# Mutating a minibinder against ribosomal protein uL5

The target was uL5, a protein of the large ribosomal subunit from *Solidesulfovibrio magneticus*. The binding site spread across a beta sheet, the surrounding loops and a short helical stretch, mixing hydrophobic patches with arginines and lysines.

Target sequence: MTRLEQIYAEKVAPELKKEFGYTSSMQIPRLSFVSLNMGLGEASNNNKLIEEAVVELTAIAGQKAVITRARKSIAAFKLREGMPVGCRVTLRRDRMWDYLDKLMNFALPRVRDFRGVPDRGFDGRGNFTLGIREHSIFPEINVDRVEHVKGMNVTIVTTATADKEGKMLLDLLGMPFKK

The starting binder, 72 residues in three helices: NDALKILVYNMFQVAQDLYEERGGDMELIVRAAKYGEIEIEGGDEDPELAKEIKSLYAQLLAEWEAEEAANQ

Predicted starting complex, target first:
Amino acid sequence: MTRLEQIYAEKVAPELKKEFGYTSSMQIPRLSFVSLNMGLGEASNNNKLIEEAVVELTAIAGQKAVITRARKSIAAFKLREGMPVGCRVTLRRDRMWDYLDKLMNFALPRVRDFRGVPDRGFDGRGNFTLGIREHSIFPEINVDRVEHVKGMNVTIVTTATADKEGKMLLDLLGMPFKK
Amino acid sequence: NDALKILVYNMFQVAQDLYEERGGDMELIVRAAKYGEIEIEGGDEDPELAKEIKSLYAQLLAEWEAEEAANQ
């Protein structure tokens, strides 16, 4: 059992049950998975940049990333079906817990002028998304060798049914929310 | 702006995959991805960027649904 998963089981889940008055352990919010995504932007026309993004996201995640391709042609967006638009990876179980531990305790504190994570990334159902402008905050990325600084997105999917429950889950796990 | 369109498109597709069965506000996910890049890095909220993301999301959703209808 990973460090953070042990904290969830021993401290976070009981505190959530107490705070929200759950009657069944199945009601207690859990983490389902974490989805990591890098959008390519205009780099979608450059195979070198696409390959670089895949390699870097794979290193950050500890699991091989895959290229995301456009499903529909949308002329106003200058996209045709099949064009690369990003790369992504989904983390579950131990890899998810290890990544979240790294994100909250090592990567986020390295953000320049970090003032906390804003809580406006909740979707109304207890899932949370945050964006990271510079992927170099992750230790797997050697800043001296990075040719192109890339943004990325992290979506944390939970079993919570409300944003208050999802926020308390993440807060107790150590997500450094503002204030 | 063209880079922002591609980023919004990518997040729209990711959001579809993540939330199709659970619901939730896909527009908030798309906006949070871009705002997070600005807000976490010490920037103030940018209301003009927020309006632009919302507009692009609305445009994308409309064109996406029109493409689905044309293929039905």

None of these binders was made or tested; all structures and binding effects were predicted. Each variant was compared with the parent sequence, the best design up to that point.

## D to E at position 17

D to E at position 17: no predicted change in binding. In helix 1, the binder's D17 formed salt bridges with target R71 and R88. Glutamate kept both, suggesting that these flexible arginines could accommodate a longer acid. The parent kept D17.

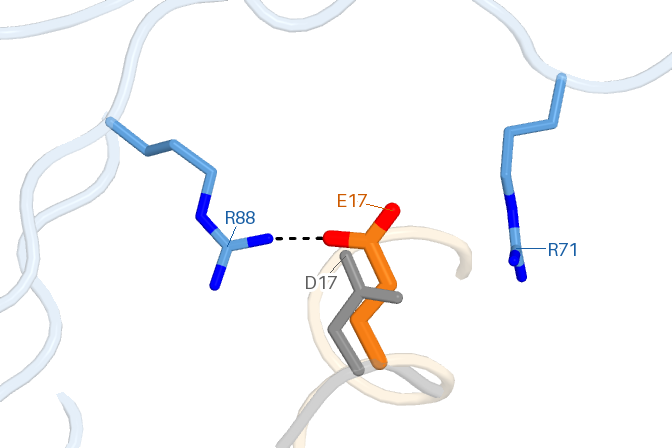
D to E at position 17, with the old side chain in gray, the new one in orange, and target R71 and R88 in blue. Only one of the repeated predictions is pictured each time, with dashes for its possible hydrogen bonds; the discussion ignores those that don't recur across predictions.

## L to F at position 60

When L to F at position 60 was modeled, the complex was strongly destabilized. Both side chains rested against target I74 and F77 from helix 3, but elsewhere binder D2 lost its salt bridge to target K78, and binder I6 lost contact with target L79. The bulkier ring may have disturbed how helix 1 sat. Leucine stayed.

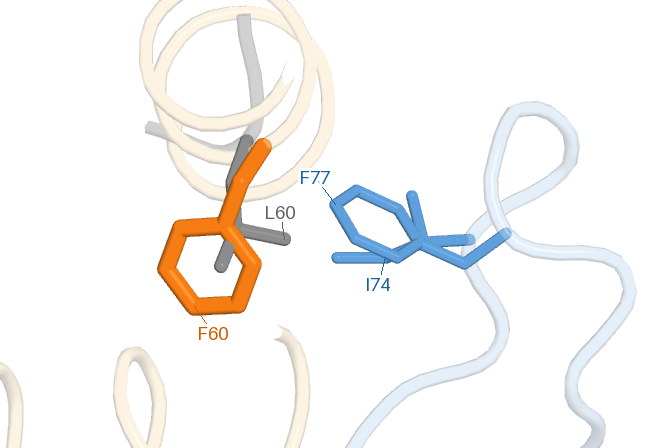
L to F at position 60, beside target I74 and F77.

## E to Q at position 37

The verdict on E to Q at position 37 was improved predicted binding. The glutamate in helix 2 had lain against target G131, I132 and R133 without forming a salt bridge, whereas glutamine made no consistent contact. Binder E20 gained a salt bridge to target R71, and binder Y35 met target R120, though a few other contacts disappeared. Removing a poorly paired charge may have let the interface settle. This variant became the parent sequence.

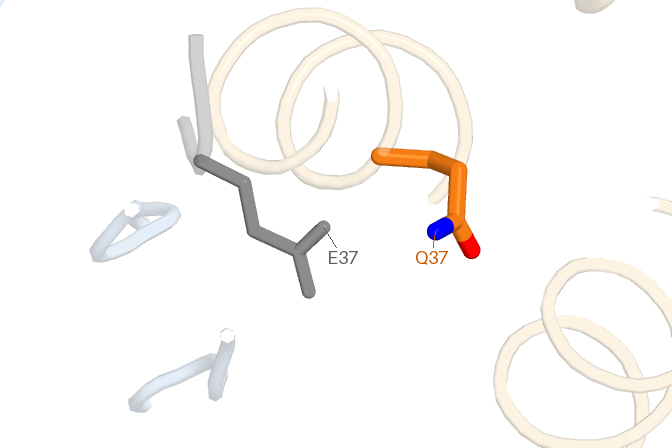
E to Q at position 37, with the old binder overlaid on the new pose and no target residue close enough to draw.

## G to D at position 24

G to D at position 24: essentially the same predicted binding. This loop glycine only grazed target R125. Aspartate formed a salt bridge with that arginine but also approached the target's negative D123, so attraction and repulsion may have canceled. The mutation was not kept.

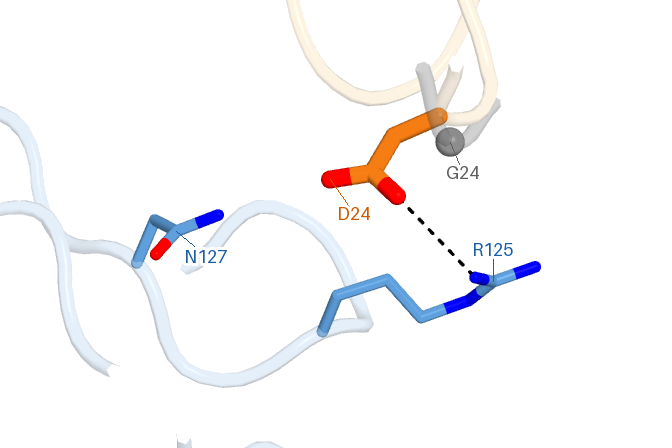
G to D at position 24, near target R125 and N127.

## G to R at position 24

When G to R at position 24 was modeled, the complex was largely unaffected. Arginine made fuller contact with target R125 than glycine had, at the price of bringing two positive charges together. Neither charge offered a net advantage here, and glycine remained.

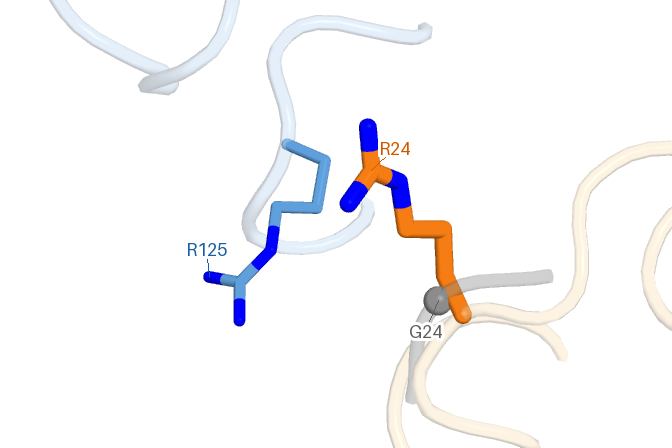
G to R at position 24, next to target R125.

## L to R at position 18

The verdict on L to R at position 18 was sharply reduced predicted binding. The helix 1 leucine had only brushed target D123, T155 and V157, yet with arginine the binder could not be placed reliably. A long, charged side chain may have been hard to accommodate against this part of the sheet. The parent was unchanged.

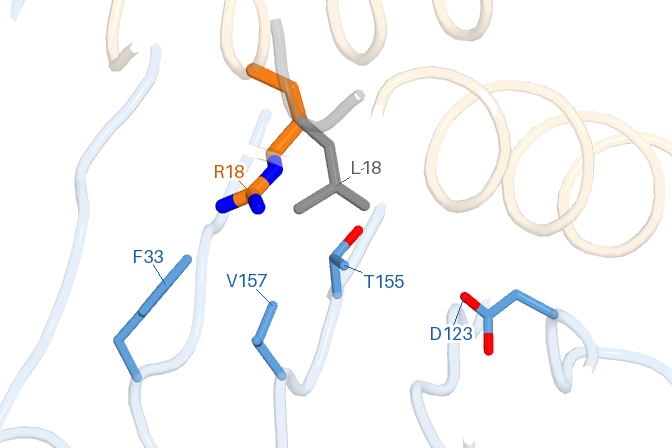
L to R at position 18, with target F33, D123, T155 and V157.

## L to I at position 7

L to I at position 7: a better binder, by prediction. Both residues lay against target G39 and G41, so the local contacts did not explain the gain. Nearby in helix 1, binder I6 picked up target M83 and binder N10 hydrogen-bonded to target T68, while binder Y9 lost some contacts. Isoleucine branches closer to the backbone, which may have subtly reseated the helix. The mutation joined Q37 in the parent sequence.

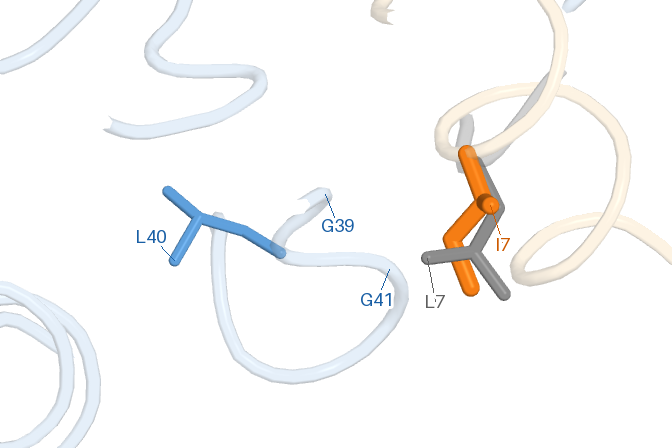
L to I at position 7, against target G39, L40 and G41.

## A to D at position 3

Modeling A to D at position 3 left the complex about as stable as before. Near the start of helix 1, alanine touched target G41 and E42. Aspartate kept the glycine contact and put its charge near the glutamate, a repulsion perhaps softened by water. Alanine was retained.

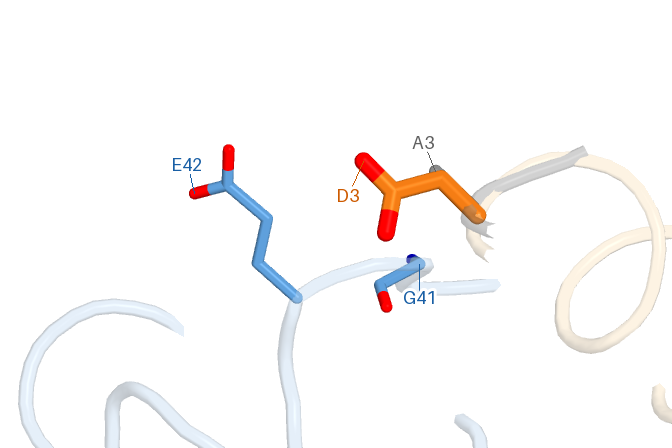
A to D at position 3, beside target G41 and E42.

## K to L at position 5

The verdict on K to L at position 5 was much weaker predicted binding. From helix 1, lysine had leaned on target F77 and hydrogen-bonded to the backbone of target A76. Leucine's side chain cannot make that bond, which may be why no convincing bound arrangement emerged. Lysine stayed.

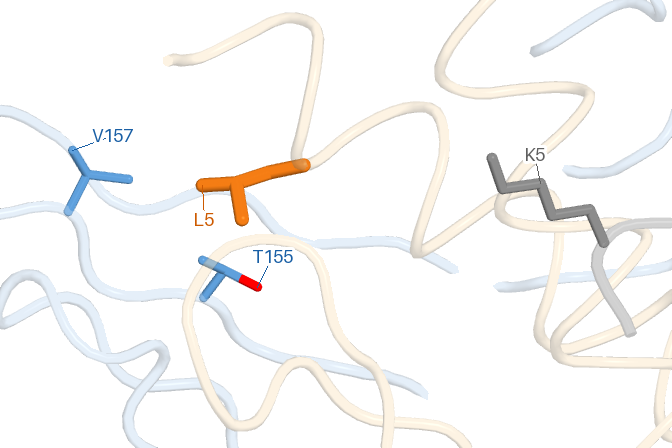
K to L at position 5, with the old binder overlaid on the new pose and target T155 and V157 shown.

## I to T at position 29

I to T at position 29: a far worse binder in the prediction. Isoleucine in helix 2 contacted target D123, and with threonine the binder's placement became uncertain. That contact alone hardly explained the drop; the smaller, more polar residue may also have weakened the binder's own packing. The mutation was discarded.

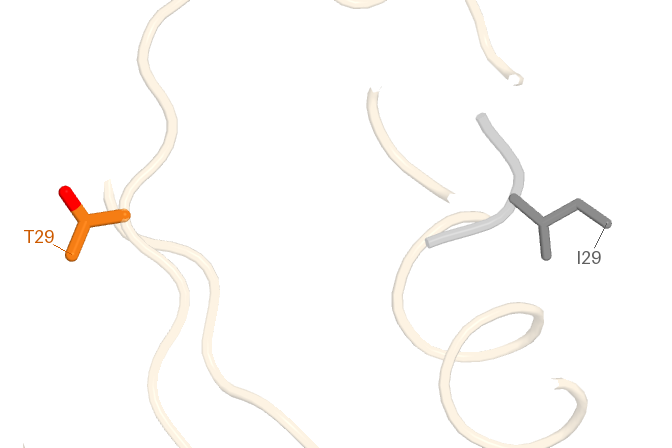
I to T at position 29, with the old binder overlaid on the new pose and no target residue within drawing range.

## L to S at position 28

When L to S at position 28 was modeled, the complex was little affected. Serine touched target D123 from helix 2 just as leucine had, suggesting that this contact did not need a large hydrophobic group. The parent kept leucine.

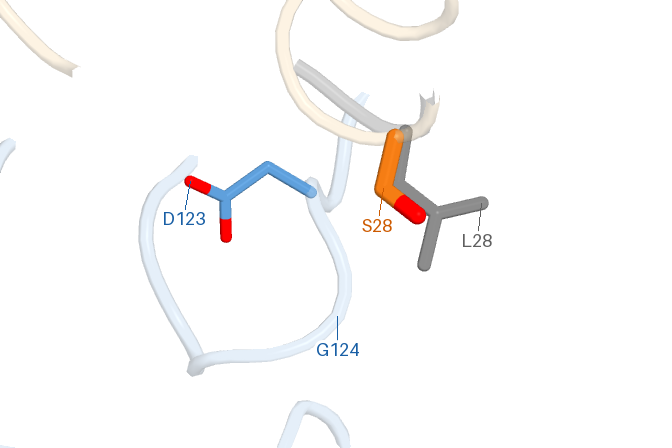
L to S at position 28, near target D123 and G124.

## E to Y at position 39

The verdict on E to Y at position 39 was unchanged predicted binding. This helix 2 glutamate formed a salt bridge with target R120 and a hydrogen bond to the backbone of target G131. Tyrosine gave up both bonds but reached target R133, which also gained a salt bridge from binder D44. The trade appeared roughly even, and glutamate remained.

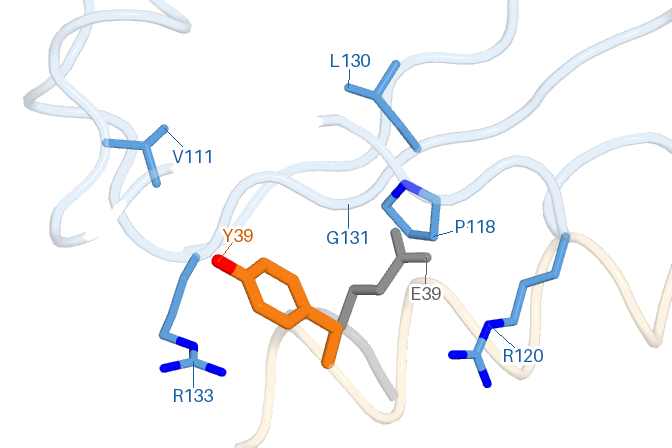
E to Y at position 39, among target residues including R120, G131 and R133.

## K to M at position 34

K to M at position 34: a slightly better predicted binder. Neither side chain made lasting contact with the target, so the interface offered no explanation. Methionine might have helped helix 2 pack within the binder. It was carried forward alongside I7 and Q37.

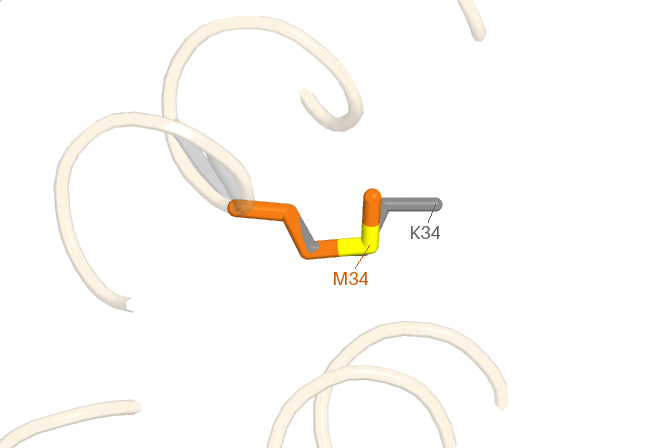
K to M at position 34, with no target residue near enough to show.

## I to E at position 40

With I to E at position 40, the modeled complex was about equally stable. The helix 2 isoleucine sat against target G131, G151, M152 and N153. Glutamate occupied the same patch and hydrogen-bonded to target N153 and the M152 backbone, perhaps offsetting the cost of placing a charge there. The parent retained isoleucine.

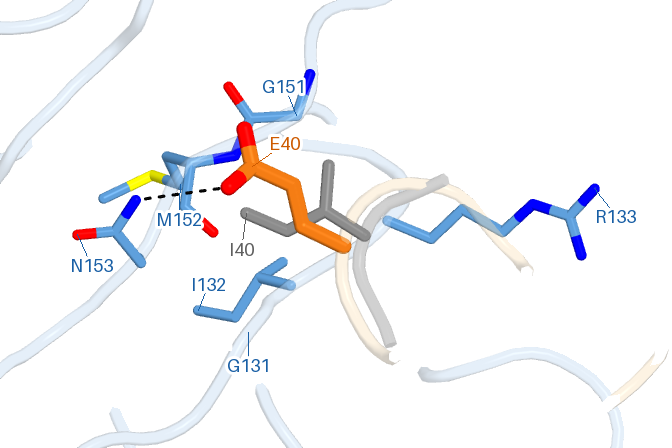
I to E at position 40, among target residues including G131, G151, M152 and N153.

## L to N at position 18

The verdict on L to N at position 18 was no real change in predicted binding. In this parent, leucine rested on target V157, while asparagine only skimmed target F33, T155 and V157. That tolerance suggested that arginine's earlier penalty came from its length or charge rather than from losing leucine. The mutation was not adopted.

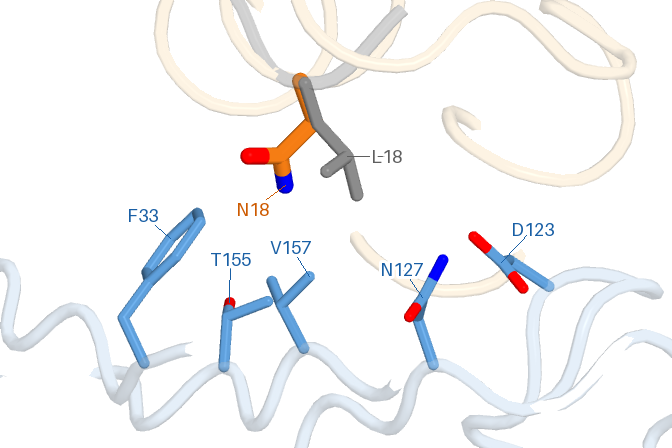
L to N at position 18, with target F33, D123, N127, T155 and V157.

## The resulting design

The best design combined L to I at position 7, K to M at position 34 and E to Q at position 37. It was predicted to bind far better than the start, with a confidently modeled interface.

Final sequence: NDALKIIVYNMFQVAQDLYEERGGDMELIVRAAMYGQIEIEGGDEDPELAKEIKSLYAQLLAEWEAEEAANQ

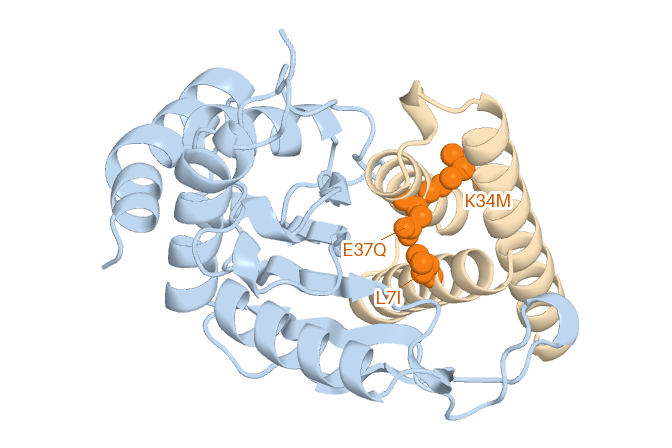
The final complex, with the target in pale blue, the binder in pale orange and the mutated side chains as orange spheres.

## What uL5 wants from a binder

The predictions favored an interface built around helix 1. Hydrophobic binder residues I6, I7 and Y9 covered the target's G39 to G41 loop and the patch around its L79. The amides of binder N10 and Q13 supplied hydrogen bonds, and binder K5 reached the backbone of target A76. Acids at binder positions 2, 17, 20 and 21 paired with target K78, R71, R88 and R92.

In helix 2, the predictions favored isoleucine over threonine at position 29, neutral glutamine over glutamate at 37 and, slightly, methionine over lysine at 34. In helix 3, binder L56 and L60 provided aliphatic packing against target F77. Binder positions 3, 24, 28, 39 and 40 tolerated quite different chemistry.

The changes to avoid, by prediction, were leucine at binder position 5, a long positive side chain at 18, a small polar one at 29 and a bulky aromatic ring at 60.